Designing a minibinder against an HxlR-family regulator

The target is a DNA-binding transcriptional regulator of the HxlR family from Chitinophaga, and the sequence used here may be just one domain of it.

Target sequence: METATCTDKCRTVMPAAEDALYIIAGKWKVRIIIALASGDKRFNELQRTLTGISARVLSNELKDLELNGLVSRKTLDNGTVLYVRNAYADSLRNVMHELVQWGIGHKEKIRNREI

Starting design, a minibinder of 94 residues: SRDARRARHVRRLLARWLRGVKRDPELARRVRRAARRIREYRRRGGDPEDAEARLGFKAGSPEVKVLRFVLLLSNYNPGVSEAEVAEAIERRLQ

Predicted structure:
């Protein structure tokens, strides 16, 4: 009985983890958010900062980040379009910190042959 | 595949968003109209890169959000056209 309940709860939480991993495990999304931490940027500025990204991939990633509430577009009076990191993206900082801390500890256990 | 995973994620976001849209009749009318205009624009051969400007959609608006869903779902699902995605959104709001 308890085992079946635990399995059901695992199925309930796994979609939430999948949603988080969608954002953080990808090659470009977190790097885009980090690049925007230094200030709002034009598309071409982002592309230059993110060495190796194609324009098509960057365009799709920005649309995806927009739909996920992490990035916005701002149009200046002169028509210039800037991409902006939303405050909601700050919530990812703690998630990334904890991932790094776990990874550091895991590497140490491997080095010490604890696992 | 990565595209199948992306399509699944974007579909979930769309479904969640449309549930909220349906509870607001004015917003639902705007979103349905935007989807119809995108479908018609694309069926006439309009360039998708120009759609936002040509259709007069403002940054941050629900209309731009419809356009983003249409473009990404078609990109991640090569067997489905942007016009077909837009049409599906229209039907969901009727």
């Amino acid at each position: 009985m308890e085992t079946a309940t635990c399995t059901d709860k695992c199925r309930t939480v796994m979609p939430a983890a999948e949603d988080a991993l969608y954002i953080i495990a990808g090659k470009w999304k977190v790097r885009i958010i980090i690049a925007l931490a230094s200030g709002d940027k034009r598309f071409n500025e982002l592309q230059r900062t993110l060495t190796g990204i194609s324009a098509r991939v960057l365009s799709n990633e920005l649309k995806d980040l927009e739909l996920n509430g992490l990035v916005s577009r701002k149009t200046l009076d002169n028509g210039t379009v800037l991409y902006v990191r939303n405050a909601y993206a700050d919530s990812l900082r703690n998630v990334m910190h904890e991932l790094v801390q776990w990874g550091i500890g895991h590497k140490e256990k491997i080095r010490n042959r604890e696992i | 595949s990565r595209d199948a995973r992306r399509a699944r994620h974007v579909r979930r976001l769309l479904a969640r968003w449309l549930r909220g849209v349906k509870r607001d009749p004015e917003l639902a009318r705007r979103v349905r109209r935007a989807a119809r205009r995108i479908r018609e624009y694309r069926r006439r051969g309009g360039d998708p890169e120009d759609a936002e400007a040509r259709l007069g959609f403002k940054a941050g608006s629900p209309e731009v959000k419809v356009l983003r869903f249409v473009l990404l779902l078609s990109n991640y699902n090569p067997g489905v056209s942007e016009a077909e995605v837009a049409e599906a959104i229209e039907r969901r709001l009727q």

The site on the target is mostly helical. Glu18, Asp19 and Tyr22 form one patch, while Arg56, Asn60, Lys63, Asp64, Glu66, Leu67 and Asn68 form another, joined by Arg73 from a strand. In the starting design, the binder's helix 1 lies against the target's Asp19 and Tyr22 and reaches Asn68. Helix 4 runs along the stretch from Asn60 to Leu67, and helix 3 contributes a salt bridge to Arg73.

Every structure and outcome here is computed, so each is a plausible guess and none is a measurement. Each variant makes one substitution in the baseline, the best design up to that point, and is compared with it.

1. What does L13Q do in the binder's helix 1? It improves predicted binding. Leu13 only grazes the target's Leu67 and Asn68, whereas Gln13 forms a hydrogen bond with Asn68, a natural pairing of two amides. Elsewhere, the backbone of the binder's Asn75 gains a hydrogen bond to the target's Arg56, so the benefit may not all be local. L13Q joins the baseline.

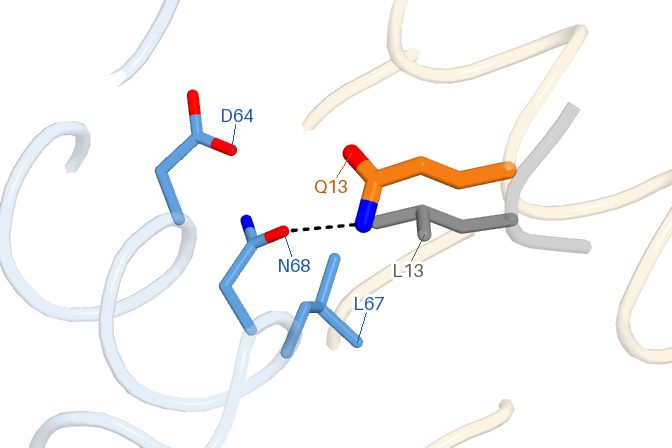
L13Q is shown with the old side chain in gray, the new one in orange, and the target's Asp64, Leu67 and Asn68 in blue. In every panel, a dashed line is a polar contact in that particular model; the discussion ignores those that don't recur across predictions.

2. How does N75T fare in helix 4? This variant ranks worse and is set aside. Asn75 hydrogen bonds to the target's Asn60 and, through its backbone, to Arg56, but Thr75 hardly reaches either. The binder also loses the packing of its Arg68 against the target's Glu66 and of its Tyr76 against Asn60. Threonine is polar too, but its short, branched side chain probably cannot stand in for the amide.

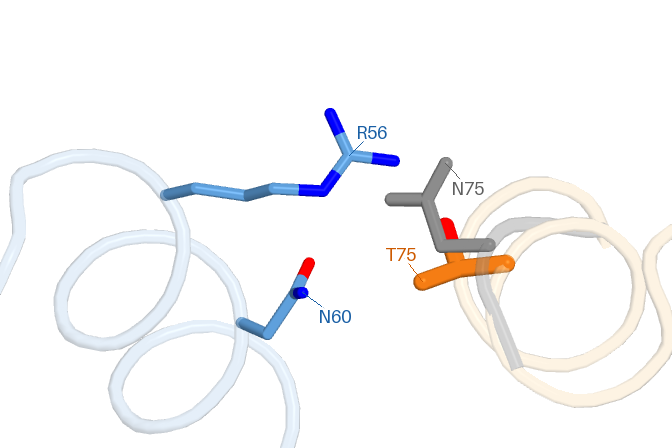
N75T is shown beside the target's Arg56 and Asn60.

3. What is the effect of R68Q, also in helix 4? Predicted binding is essentially unchanged, and the baseline keeps Arg68. Both side chains lie against the target's Lys63, Glu66 and Leu67. Glutamine trades the salt bridge with Glu66 for a hydrogen bond, and it also removes a positive charge from beside the target's Arg73. The lost attraction and the relieved repulsion may roughly cancel.

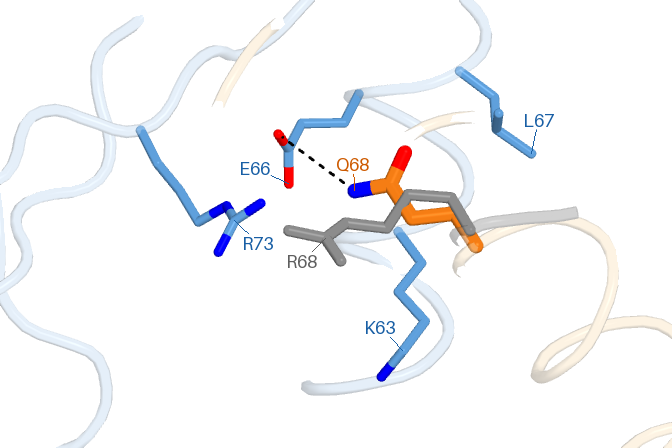
R68Q appears with the target's Lys63, Glu66, Leu67 and Arg73.

4. What happens when Q13R adds a positive charge to helix 1? Predicted affinity is lower, so Gln13 stays. Arg13 keeps a hydrogen bond to the target's Asn68, rests against that residue, and also bonds to the backbone of Leu67. Meanwhile the binder's Tyr76 loses its hydrogen bond to the target's Asp64. Fitting in the longer side chain may shift the interface, although the local contacts alone would not suggest a penalty.

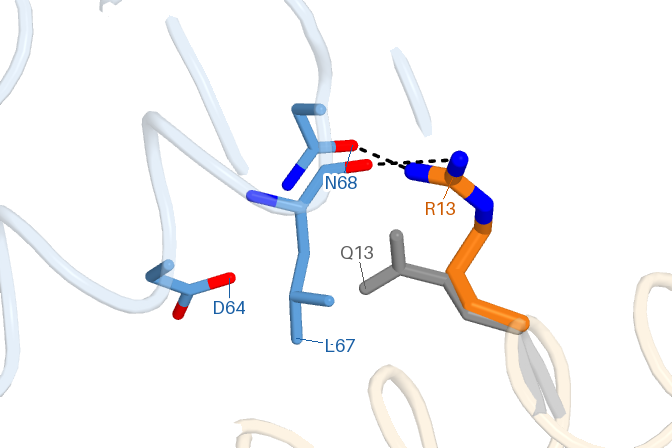
Q13R is drawn near the target's Asp64, Leu67 and Asn68.

5. How does the design respond to H9R in helix 1? It ranks worse, and His9 is retained. Histidine sits against the target's Tyr22. Arginine does too, while adding contact with Glu18 and a salt bridge to Asp19, and the bond from the binder's Tyr76 to the target's Asp64 again disappears. Although a positive charge complements this acidic patch, a compact ring may fit beside Tyr22 better than a long, flexible chain.

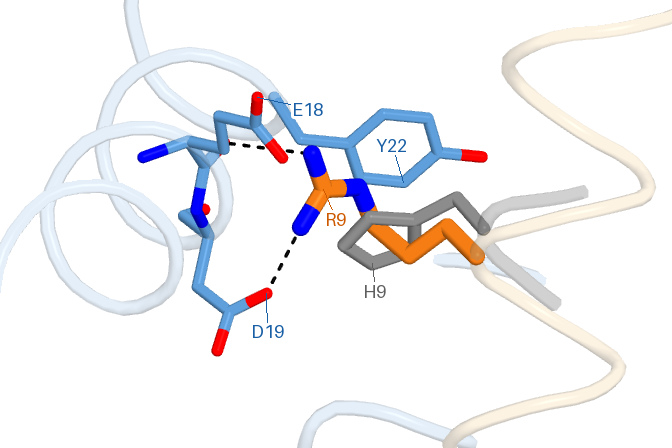
H9R is shown with the target's Glu18, Asp19 and Tyr22.

6. What comes of V10A, one residue further along helix 1? It ranks far worse and is dropped. Val10 only brushes the target's Tyr22 and Asp64, yet with alanine the binder can no longer be placed on the target with confidence. Such faint contacts do not explain so large an effect. One possibility is that this position needs more bulk than a methyl group to hold helix 1 in place.

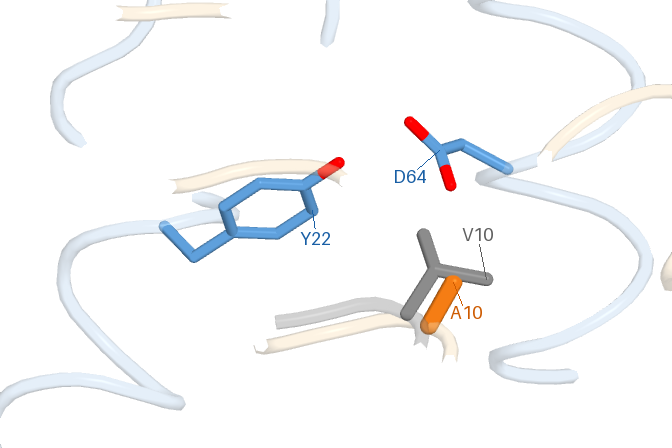
V10A is seen with the target's Tyr22 and Asp64.

7. What does F69W change in helix 4? Predicted binding is reduced, and Phe69 remains. Either ring lies against the target's Leu67, a good hydrophobic partner, so the larger indole finds nothing new to touch. The binder's Tyr76 also loses its hydrogen bond to the target's Asp64. The extra bulk may nudge helix 4 away from its best fit.

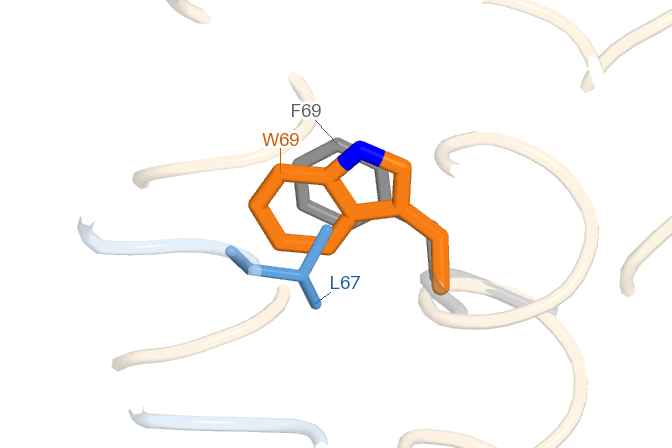
F69W is pictured next to the target's Leu67.

8. How does E52W play out in helix 3? It is predicted to be harmful and is not kept. Glu52 forms a salt bridge with the target's Arg73, whereas Trp52 simply leans against it. An aromatic ring can pair well with arginine, but an opposite charge seems to serve better here. A new salt bridge between the binder's Arg12 and the target's Glu18 does not make up the difference.

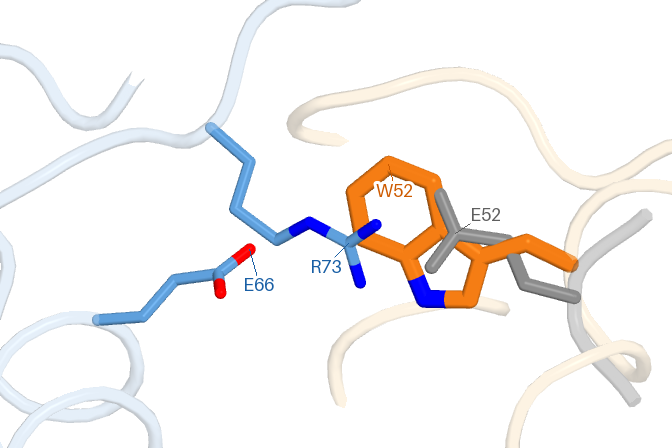
E52W is shown near the target's Glu66 and Arg73.

9. What follows from L71E in helix 4? Predicted affinity is higher. Leu71 rests against the target's Lys63, and Glu71 preserves that contact while adding a salt bridge. Lysine has a hydrocarbon stem and a charged tip, and glutamate can engage both, which probably accounts for the gain. The baseline now carries L13Q and L71E.

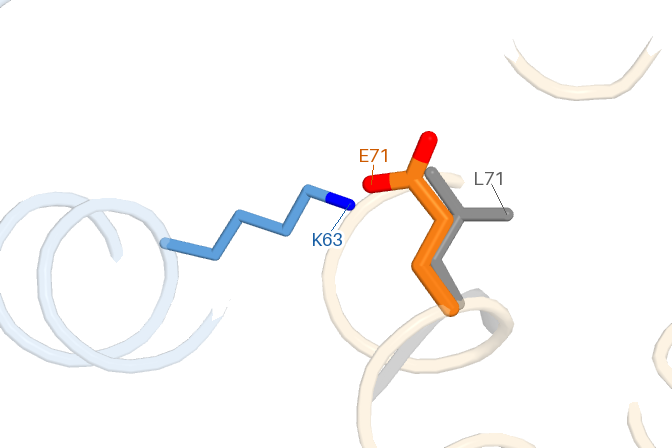
L71E is drawn beside the target's Lys63.

10. Where does H9I in helix 1 leave the design? It ranks worse, so His9 stays. Isoleucine keeps the contact with the target's Tyr22 and extends to Glu18, which also gains a salt bridge from the binder's Arg8. However, the backbone of the binder's Asn75 loses its hydrogen bond to the target's Arg56. Neither isoleucine nor arginine matches histidine, which suggests that its small, polar ring matters.

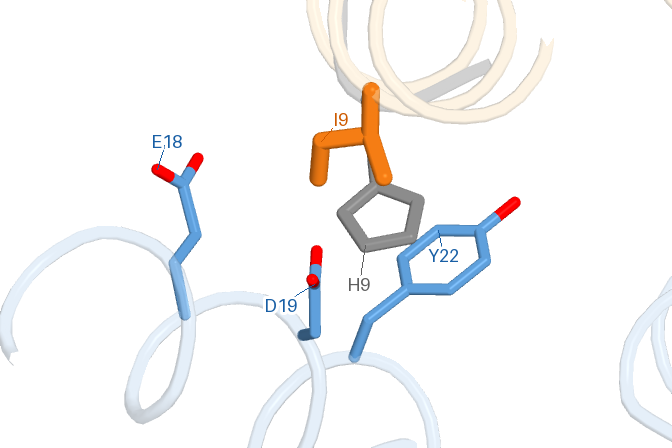
H9I appears with the target's Glu18, Asp19 and Tyr22.

11. What does V10L do in helix 1? It is predicted to be harmless, but brings no gain and is not adopted. Like valine, leucine only skims the target's Tyr22 and Asp64, and it adds a faint touch on Leu67. The binder's Tyr76 loses its hydrogen bond to Asp64 here too, so that loss alone is a doubtful explanation for the earlier setbacks.

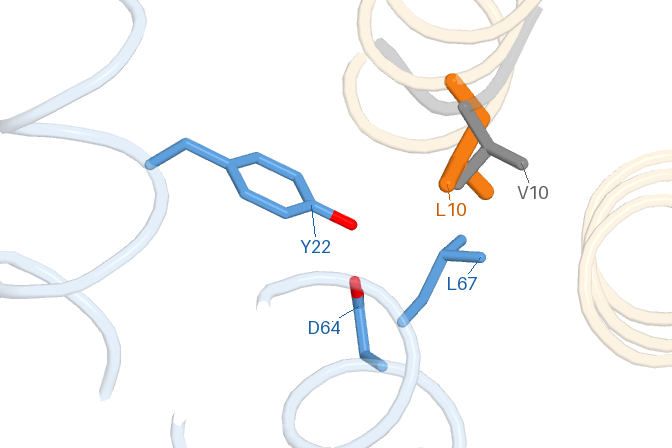
V10L is shown with the target's Tyr22, Asp64 and Leu67.

12. How does N75Y in helix 4 compare with the baseline? Its predicted affinity is lower, and Asn75 is kept. Tyrosine lies against the target's Arg56 and Asn60 without the hydrogen bonds that asparagine makes to them, and the binder's Tyr76 slips off Asn60. Together with N75T, this suggests that the position depends on well-placed hydrogen bonds, which added bulk does not replace.

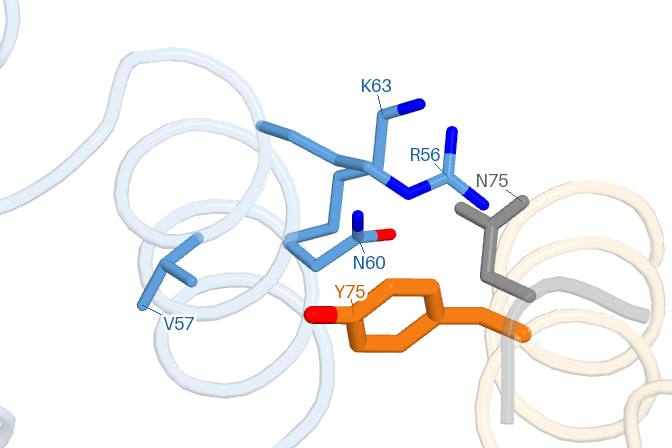
N75Y is seen among the target's Arg56, Val57, Asn60 and Lys63.

13. What is the result of R68Y in helix 4? It is predicted to be helpful. Tyrosine covers the target's Lys63, Glu66 and Leu67 as arginine does, but hydrogen bonds to both Glu66 and Arg73. A like-charge neighbor thus becomes a partner, which may be why tyrosine gains where glutamine only breaks even. The variant ranks better even though the binder's Glu71, Leu72 and Tyr76 respectively lose packing with the target's Lys63, packing with Leu67 and the hydrogen bond to Asp64. R68Y joins L13Q and L71E in the baseline.

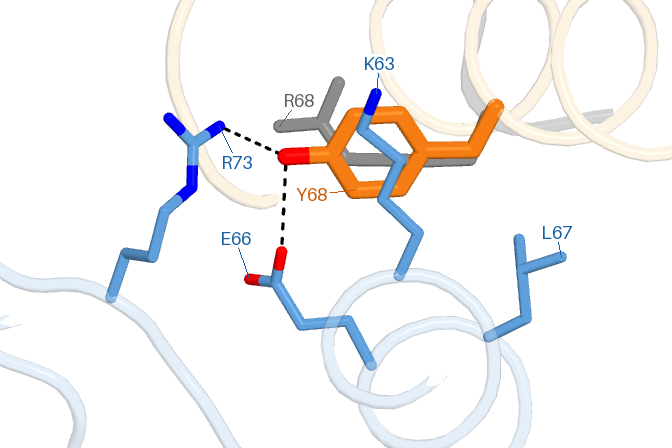
R68Y is drawn with the target's Lys63, Glu66, Leu67 and Arg73.

14. How does H9R behave on this baseline? It again ranks worse and is discarded. His9 now hydrogen bonds to the target's Asp19 as well as touching Tyr22. Arg9 keeps the Tyr22 contact, forms a salt bridge with Asp19 and hydrogen bonds to the target's Asn68. These contacts look favorable and do not explain the result, but the preference for histidine holds in both settings.

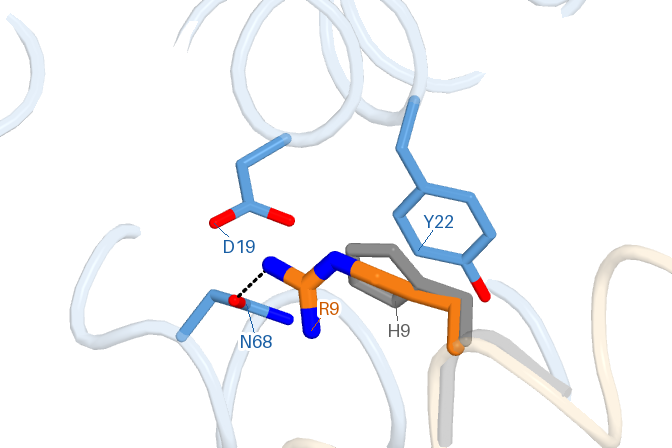
H9R is pictured with the target's Asp19, Tyr22 and Asn68.

15. What happens when Q13L restores the original residue in helix 1? Predicted binding is about the same, and Gln13 stays. Leucine gives up the hydrogen bond to the target's Asn68 and settles against Leu67. The binder's His9 picks up a bond to Asn68, while its Tyr68 loses the one to the target's Glu66. These exchanges may balance out, so glutamine's earlier advantage appears to depend on the rest of the interface.

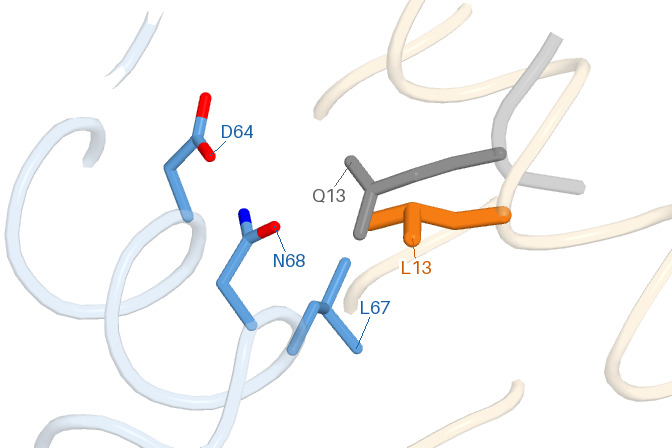
Q13L is shown near the target's Asp64, Leu67 and Asn68.

16. What effect does K65M have in helix 4? The variant ranks level with the baseline, which keeps Lys65. Lysine and methionine both lie against the target's Leu67. The contact presumably uses the nonpolar length of the side chain, which both provide, and owes little to lysine's charge.

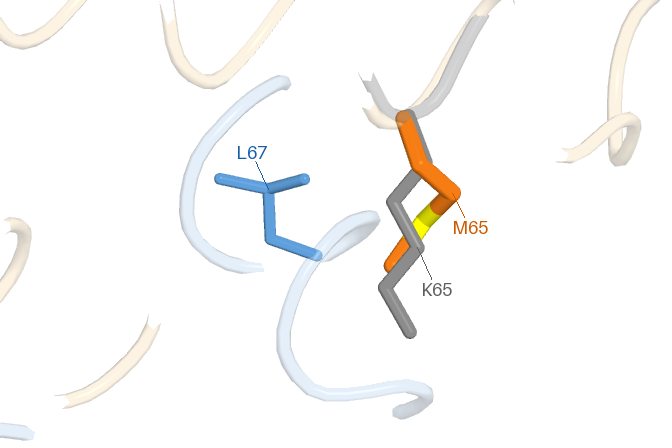
K65M appears beside the target's Leu67.

17. How does R6W fare near the start of helix 1? Predicted binding is greatly reduced, so Arg6 remains. Both side chains rest against the target's Tyr22, and the contacts leave the drop unexplained. The rigid indole may be hard to accommodate, or arginine's charge may help near the target's acidic residues.

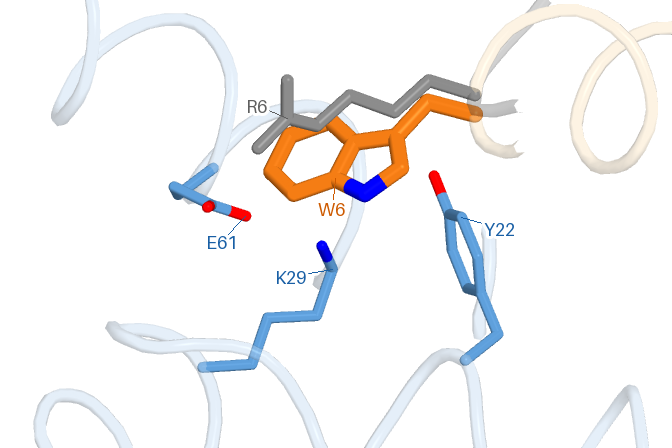
R6W is drawn with the target's Tyr22, Lys29 and Glu61.

18. What does R12Q do in the same helix? It leaves predicted affinity about where it was and is not carried forward. Arg12 forms a salt bridge with the target's Asp19, whereas Gln12 makes no lasting contact with the target. The bridge seems dispensable, perhaps because the binder's Arg16 also pairs with Asp19 in the baseline.

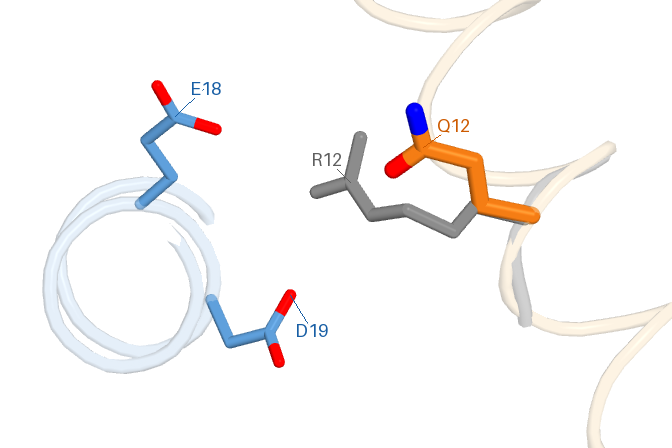
R12Q is seen with the target's Glu18 and Asp19.

19. What comes of V10K in helix 1? Predicted binding is unchanged, and Val10 stays. Where valine scarcely meets the target's Tyr22 and Asp64, lysine lies against Tyr22, hydrogen bonds to it and forms a salt bridge with Asp64. The binder's Leu72 loses its packing with the target's Lys63, which may offset those gains. That valine, leucine and lysine all serve while alanine does not suggests a need for size more than for any particular contact.

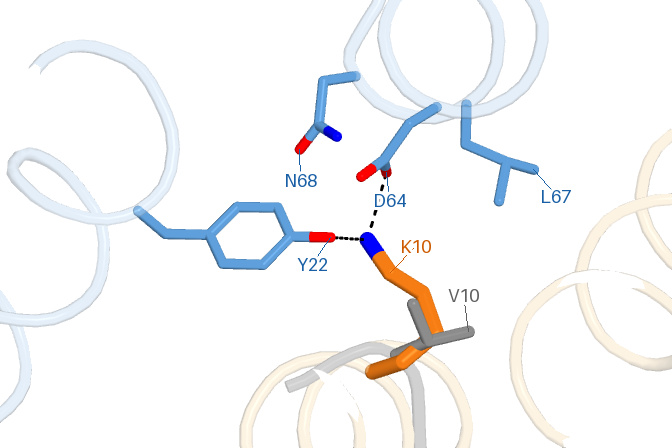
V10K is shown with the target's Tyr22, Asp64, Leu67 and Asn68.

The best design overall combines L13Q, R68Y and L71E. It ranks far better than the starting design, and its interface is predicted with confidence.

Final sequence: SRDARRARHVRRQLARWLRGVKRDPELARRVRRAARRIREYRRRGGDPEDAEARLGFKAGSPEVKVLYFVELLSNYNPGVSEAEVAEAIERRLQ

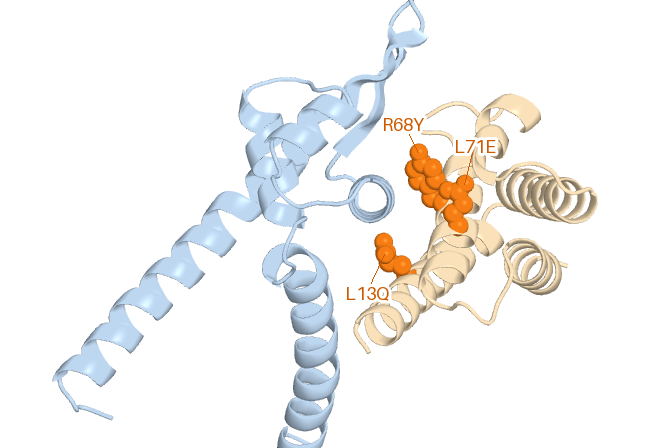
The whole final complex is shown with the target in pale blue, the binder in pale orange, and the side chains from L13Q, R68Y and L71E as orange spheres.

The predictions favor a binder that complements this target's charged residues while keeping its packing. On helix 4, that means tyrosine at position 68 to hydrogen bond with the target's Glu66 and Arg73, glutamate at 71 to pair with Lys63, and asparagine at 75 to bond with Asn60. The binder's Phe69 and either lysine or methionine at 65 cover the target's Leu67. Its Leu72 and Tyr76 add packing around the target's Asn60, though no variant tests them. On helix 3, an acidic residue at 52 suits the target's Arg73.

On helix 1, the predictions favor arginine at 6 and histidine at 9 against the target's Tyr22, with something larger than alanine at 10. Position 13 accepts glutamine or, in the final setting, leucine, and position 12 can do without its salt bridge.

They disfavor tryptophan at binder positions 6, 52 and 69, arginine at 9 and 13, isoleucine at 9, alanine at 10, and threonine or tyrosine at 75, with R6W and V10A the most costly. Extra contacts alone are a poor guide: the predicted gains come from substitutions that give a polar partner to a target residue already within reach.